Q: The target is a plastocyanin/azurin family copper-binding protein from Halostella: MPRRRAFLSAAVVGVTGFSGCTGLLGTGDSSEPDGNVVELTGTNEFNPDEMTVQTGTTVTWEWTSPNHNIVVDSQPDDADWDGHEQIESSGHTYEHTFTVAGQYDYYCKPHQSTGMTGTIHVEEGEEEQEE

The starting binder is a nanobody, numbered sequentially along its chain: QVQLQESGGGLVQAGGSLRLSCAASRSDVIIWNANWYRQPPGMQRELVATINNEDSTDYADSVKGRFTISRDRARNTVYLQMNSLKPEDTGVYYCNADVLDLGTRLFKNYWGQGTQVTVSS

Modelled complex:
Amino acid sequence: MPRRRAFLSAAVVGVTGFSGCTGLLGTGDSSEPDGNVVELTGTNEFNPDEMTVQTGTTVTWEWTSPNHNIVVDSQPDDADWDGHEQIESSGHTYEHTFTVAGQYDYYCKPHQSTGMTGTIHVEEGEEEQEE
Amino acid sequence: QVQLQESGGGLVQAGGSLRLSCAASRSDVIIWNANWYRQPPGMQRELVATINNEDSTDYADSVKGRFTISRDRARNTVYLQMNSLKPEDTGVYYCNADVLDLGTRLFKNYWGQGTQVTVSS
């Protein structure tokens, strides 16, 4: 639910919206697709700095402050994430779709020494180990 | 590309002082995190001092209390003030810095060419 706590824990959902989703009974997407966004903040942090998604999920990074990039520190051996090494400013967005399960550690190079780091945990989806 | 240039080295008697400067060759770059290294005669290069973009500093034990790293953001220049110099401070001093290139939007590390400091007894 959207309240910063109890209700909210549950109803996190983004796009479309906020609780307004209830006004769309019967059409609301009950999934919380809005949870796959990482902000690069003015306090020099990835927010959230740790996120768990399933394989096939696209994560979006949104710059709300200047002088940040995304450098991959480590990733599964067969993954191919290049990060986004150019420095960008507020208003920029970058996306990556994670297809290989495992842990992906990354950082902002200009702010590495002050701890601007993040982790994406990618888990294999349960439903469709289609052969 | 980007070049870092040190200046301020020279010959000085023990107990004396020198101030080293490190500046970038282009005006469209920003020195971000910076370090001073030194290479004593016949020895490996060693870290002397660091300053990050938040102006947090750290020093090798051998220079604490005698050396100060600082920067002037308006001049895009990093300094090493060296006081109470000893003969063992003799060596080539190198600027090393992460540089934000505003033209390419890349963030890369560069070394300067070095400046000789000789402390006589």

Where do they meet?

A: On the target's loops. In the binder's CDR3, L100 and T104 through F107 cover target Q86, I87, E88, K109 and P110. W32 in CDR1 lies against target N67, P110 and H111, and E54 in CDR2 against target T114. All structures and binding changes here are computed, not measured.

Q: The first step pairs N33F with N53D. Binder N33 grazes target P110 and S113, while N53 has no steady contact. Will the target be bound less tightly?

A: Yes, less tightly in the prediction, so the starting design remains the current lead. F33 rests on target P110, and D53 brushes P110, H111 and S113. The phenyl ring may be too bulky here, but this step cannot separate the substitutions.

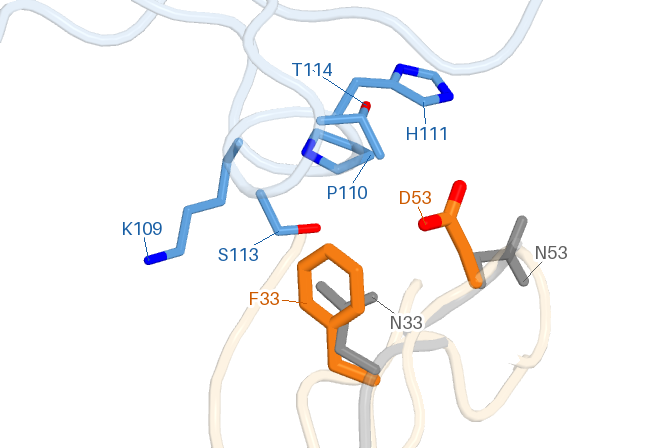
N33F and N53D near target P110, H111 and S113, with old side chains gray, new ones orange and target residues blue. Each close-up shows one of several predicted models, with close polar atoms joined by dashes; the description keeps to bonds found in a majority of the models.

Q: Binder W32 also hydrogen-bonds to the backbone of target P110, and R105 engages target Q86 and I87 and forms a salt bridge with E88. Does W32L with R105S do anything to binding at all?

A: Yes, it greatly weakens predicted binding and is dropped. The binder can no longer be placed reliably. Losing both a broad aromatic surface and a charge pair probably leaves too little to hold it.

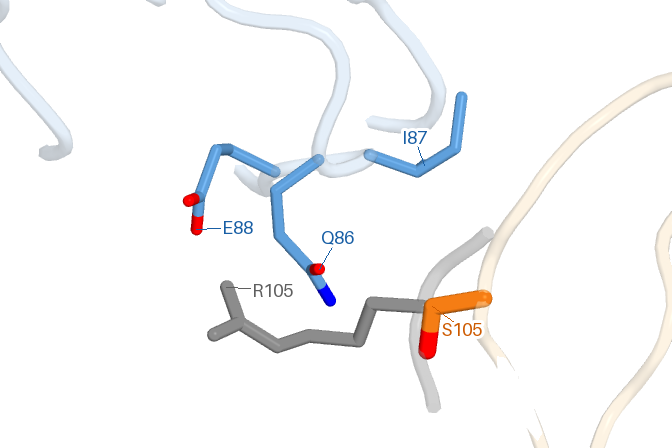
R105S beside target Q86, I87 and E88.

Q: Binder T104 hydrogen-bonds to target Q86 through its backbone. Does T104L enhance binding?

A: No, predicted binding is about the same, so threonine stays. Leucine keeps that bond, as suits a main-chain interaction. Elsewhere, gains and losses may cancel: binder D98 picks up a salt bridge with target K109, for instance, while W32 loses its contact with target N67 and its hydrogen bond to P110.

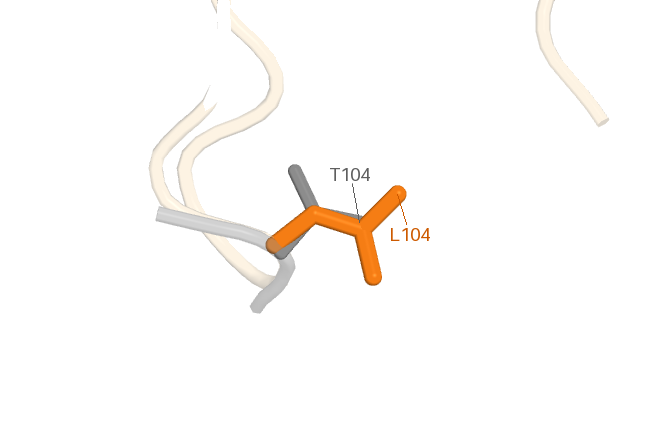
T104L, with no target residue near enough to draw.

Q: Binder L100 sits against target I87, and N33 only skims target P110 and S113. Will the target be bound less tightly after N33S and L100Y?

A: No, it is predicted to be bound more tightly, and this becomes the current lead. Y100 stays on target I87, while S33 has no steady contact. Binder D98 gains a salt bridge with target K109 and R105 a further hydrogen bond to the I87 backbone, though W32 gives up N67 and its bond to P110. The ring may cover I87 better, or serine may ease the fit; neither is isolated.

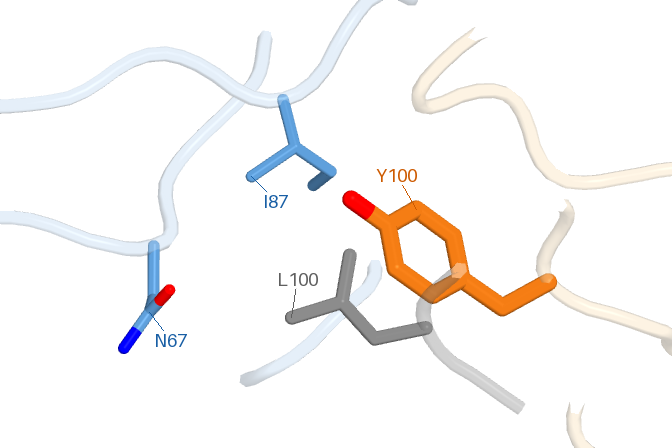
L100Y with target N67 and I87.

Q: In this lead, binder N53 lightly touches target P110 and S113. Does N53D alone make any difference?

A: Yes, it strengthens predicted binding and joins N33S and L100Y in the current lead. D53 hydrogen-bonds to target S113, plausibly because a carboxylate is a good acceptor for serine. That casts suspicion on N33F in the first step, although the background differs.

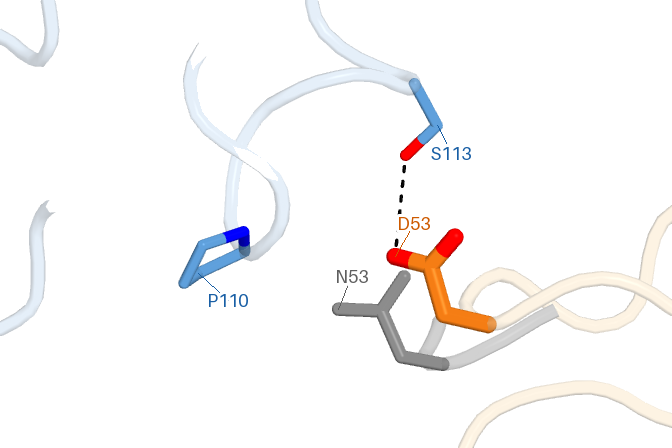
N53D with target P110 and S113.

Q: Next come D53Y and R105D. Binder D53 holds target S113, and R105 spans target Q86, I87 and E88. Does this variant enhance binding?

A: No, it sharply reduces computed binding, and the lead stands. No dependable arrangement of the complex emerges. Aspartate at 105 would likely repel target E88, and tyrosine may not fit beside S113.

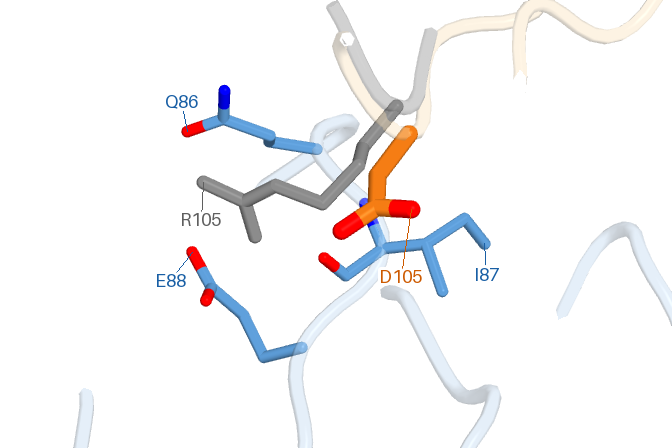
R105D laid onto the earlier design's pose, near target Q86, I87 and E88.

Q: Binder N52 just reaches target S113, and Y100 rests on target I87. Will the hold be looser after N52R and Y100F?

A: Yes, far looser by prediction, so neither is kept. R52 still just reaches S113 and F100 still rests on I87, so the contacts don't explain the loss.

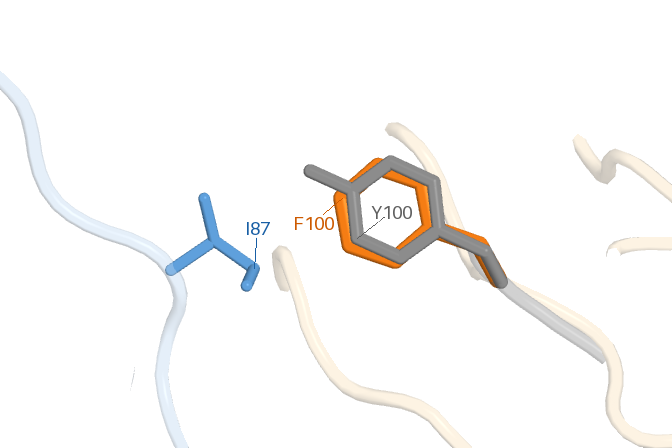
Y100F against target I87.

Q: Binder D53 has its bond to target S113, whereas S56 has no lasting contact. Does D53N with S56G affect binding?

A: Yes, it weakens modelled binding and is set aside. N53 loses the bond and merely brushes target P110, and G56 makes no steady contact. This fits the earlier gain from aspartate, though glycine could also loosen CDR2.

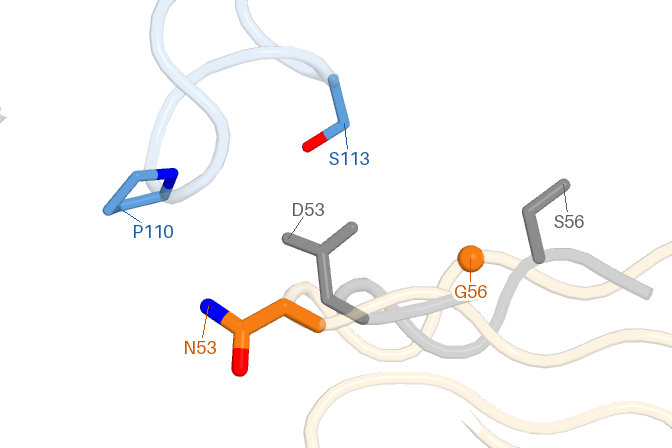
D53N and S56G, with target P110 and S113.

Q: T104L comes up again, now on the current lead, where the threonine's backbone still bonds to target Q86. Does it enhance binding here?

A: No, predicted binding is essentially unaltered, and the lead keeps T104. The backbone bond persists, again suggesting that the choice between these side chains matters little.

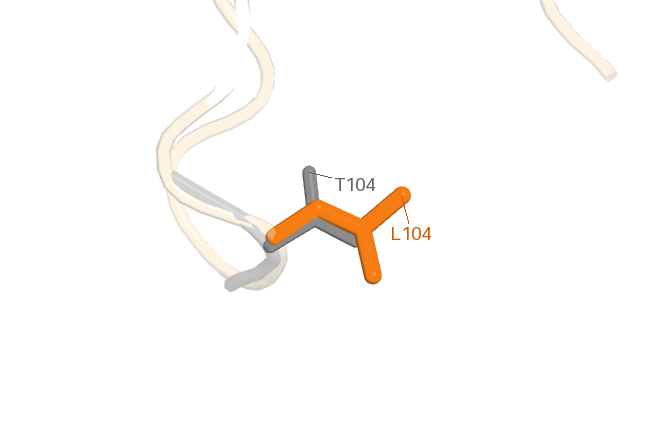
T104L, with no target residue within drawing distance.

Q: Binder D98 pairs with target K109, and L106 lies along target E85 and Q86. Will the target be bound less tightly after D98I and L106F?

A: Yes, much less tightly in the prediction, and the pair is discarded. The binder's position becomes uncertain. Isoleucine cannot balance the lysine's charge, which is a likely cost, but the larger ring at 106 may contribute.

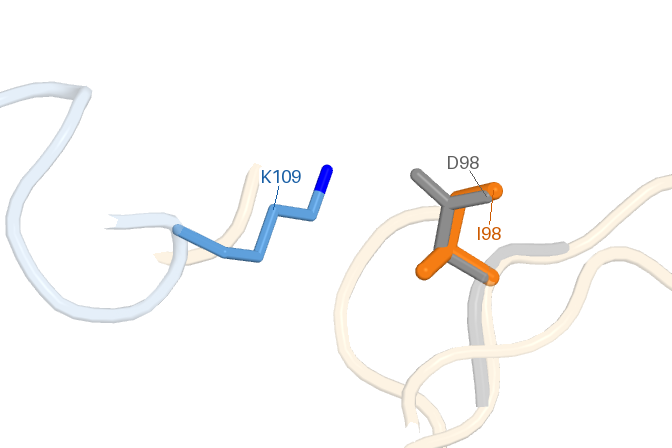
D98I laid onto the earlier design's pose, beside target K109.

Q: Binder D98 and R105 form salt bridges with target K109 and E88, respectively. Does D98Y with R105Y do anything to binding?

A: Yes, predicted binding falls steeply, so the lead is unchanged. There is no trustworthy structure to inspect. Tyrosines can hydrogen-bond, but presumably cannot stand in for charges matched to the target's.

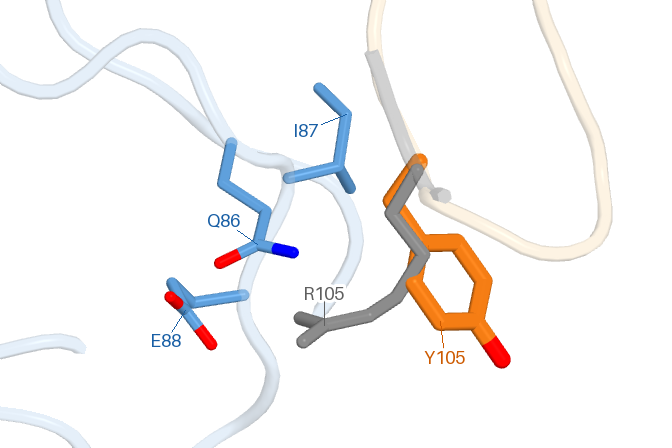
R105Y laid onto the earlier design's pose, with target Q86, I87 and E88.

Q: Besides pairing with target E88, binder R105 leans on Q86 and I87 and bonds to the I87 backbone. Does R105K enhance binding?

A: No, it reduces predicted binding, and arginine stays. K105 keeps the packing and backbone-to-backbone bond with target I87, but loses the additional hydrogen bond, the Q86 contact and the salt bridge. Positive charge alone seems insufficient. Arginine's longer reach and flat, branched tip probably let it serve several partners at once.

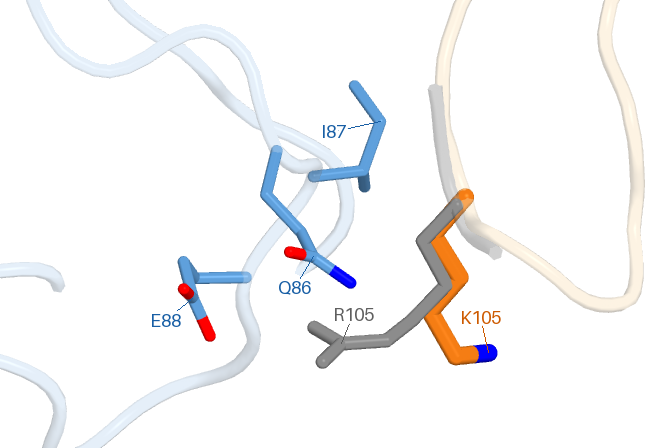
R105K beside target Q86, I87 and E88.

Q: Neither S33 nor G103 of the binder touches the target steadily. Will binding be less tight after S33F and G103R?

A: Yes, far less tight as modelled, so both are left behind. F33 grazes target K109, P110 and S113, and R103 finds no stable partner. Phenylalanine at 33 again accompanies a loss, perhaps through crowding, but replacing glycine could also strain the CDR3 loop.

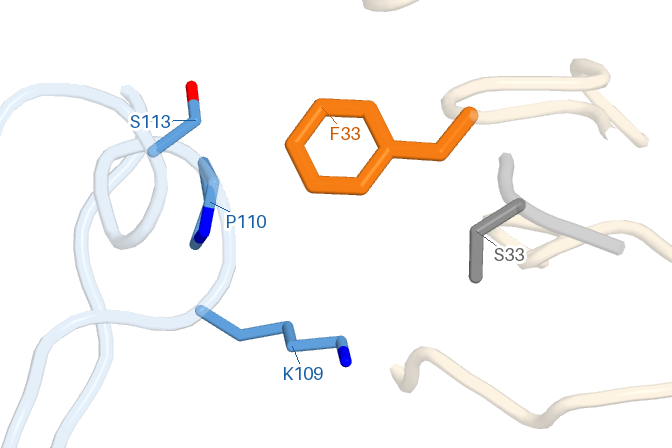
S33F near target K109, P110 and S113.

Q: Binder Y100 covers target I87. Does Y100F by itself change anything?

A: Yes, it weakens predicted binding, and tyrosine is retained. F100 still covers I87, so the hydroxyl seems to help in a way the contacts don't reveal. The loss is smaller than when N52R accompanies it, which suggests that N52R does harm of its own.

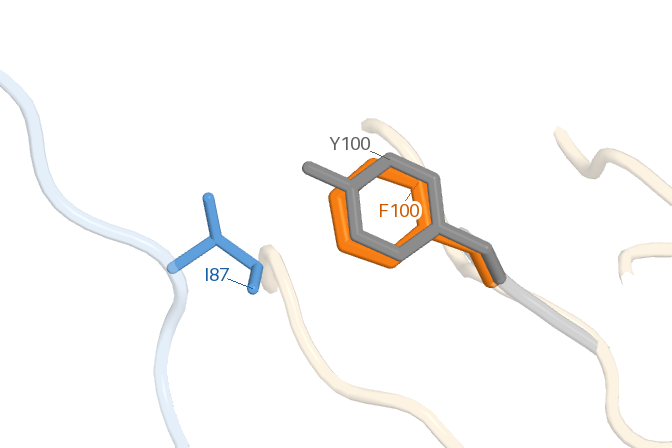
Y100F next to target I87.

Q: In the current lead, binder E54 makes only glancing contact with target S113 and T114. Does E54S enhance binding?

A: No, it reduces computed binding and is not adopted, even though S54 gains a hydrogen bond to target S113. Glutamate's length or charge may be worth more, but the contacts leave that open. A new hydrogen bond does not guarantee a better design.

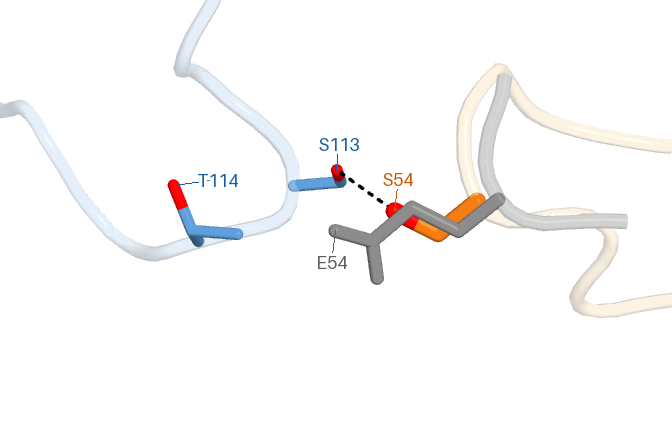
E54S with target S113 and T114.

Q: Binder D98 lies against target K109 in a salt bridge, and T104 has its backbone bond to target Q86. Will the target be held less tightly after D98G and T104R?

A: Yes, the predicted hold is much weaker, and the lead stays as it is. The variant has no convincing placement. Losing the acid facing K109 is a plausible cause, though added flexibility or the new arginine could share the blame.

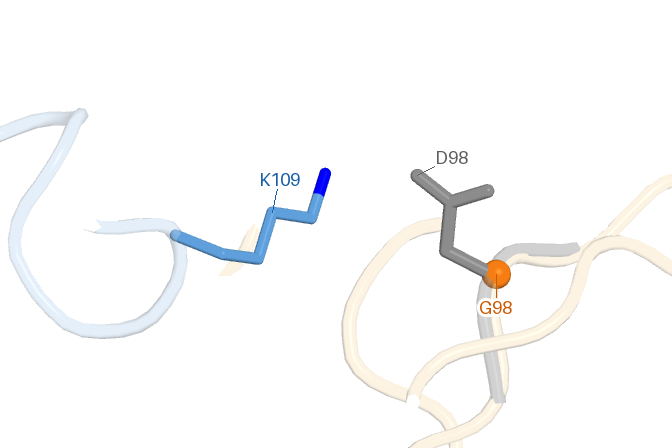
D98G laid onto the earlier design's pose, near target K109.

Q: Binder S33 lacks a steady partner, and T104 bonds to target Q86 as before. Does S33D with T104L do anything to binding?

A: Yes, it strengthens predicted binding, and both enter the current lead. D33 forms a salt bridge with target K109, L104 keeps the backbone bond, and binder E54 settles against target T114. Since T104L alone is neutral on the same background, S33D probably supplies the gain by giving the lysine another acidic partner.

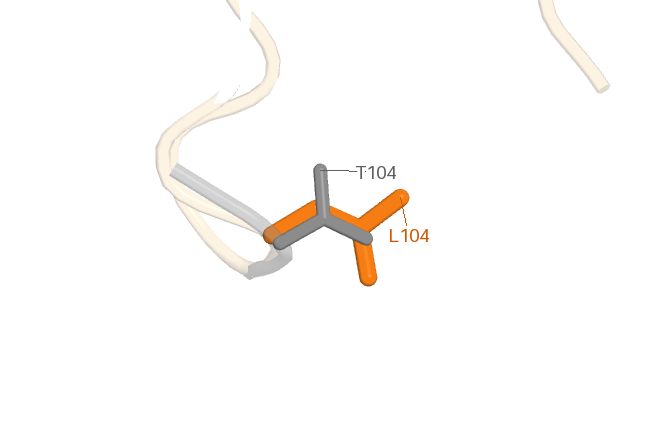
T104L, with no target residue close enough to show.

Q: Binder D98 still pairs with target K109, and Y100 still sits on target I87. Does D98N with Y100S enhance binding?

A: No, it greatly reduces predicted binding and is rejected. How this variant would sit is unclear. Asparagine keeps roughly the shape of aspartate without its charge, and serine offers I87 little surface, so either could be responsible.

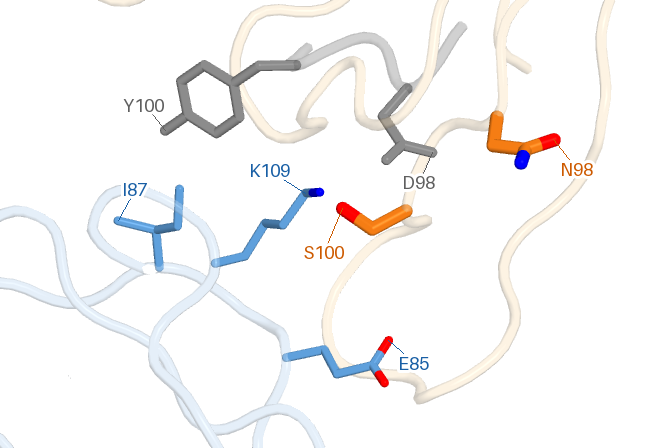
D98N and Y100S, with target E85, I87 and K109.

Q: Which design comes out best overall?

A: The one carrying N33D, N53D, L100Y and T104L relative to the start. It is predicted to bind far better than the starting nanobody, with a confidently modelled interface. Its sequence is: QVQLQESGGGLVQAGGSLRLSCAASRSDVIIWDANWYRQPPGMQRELVATINDEDSTDYADSVKGRFTISRDRARNTVYLQMNSLKPEDTGVYYCNADVYDLGLRLFKNYWGQGTQVTVSS

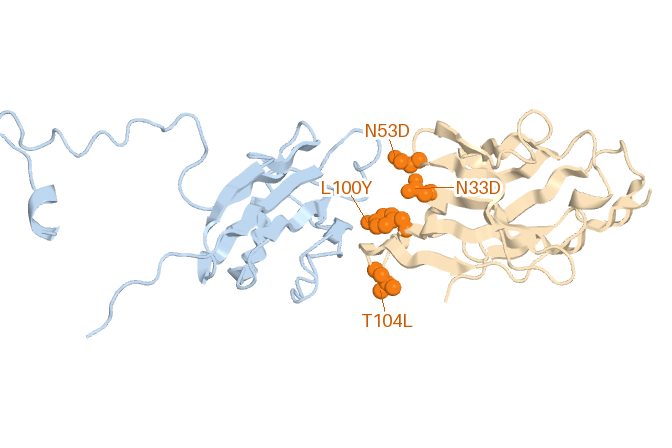
The whole final complex, with the target pale blue, the binder pale orange and the side chains that differ from the start as orange spheres.

Q: So what does this target want from a binder?

A: The predictions favor matched charges around a hydrophobic patch. Target K109 is best met by aspartates at binder 33 and 98, and target E88 by arginine at 105, which also grips Q86 and I87. Target I87 suits tyrosine at binder 100 better than phenylalanine, and target S113 suits aspartate at 53. At binder 54, glutamate is favored over serine.

Binder W32, L106 and F107 complete the surface, with W32 on target P110, L106 along E85 and Q86, and F107 across I87, K109 and P110, though none is varied alone. Binder 104 works through its backbone and accepts threonine or leucine.

The predictions argue against replacing R105, even with lysine. Every variant lacking D98 also fares far worse, although each carries another substitution. With the same caution, avoid phenylalanine at binder 33 and arginine at 52 or 103.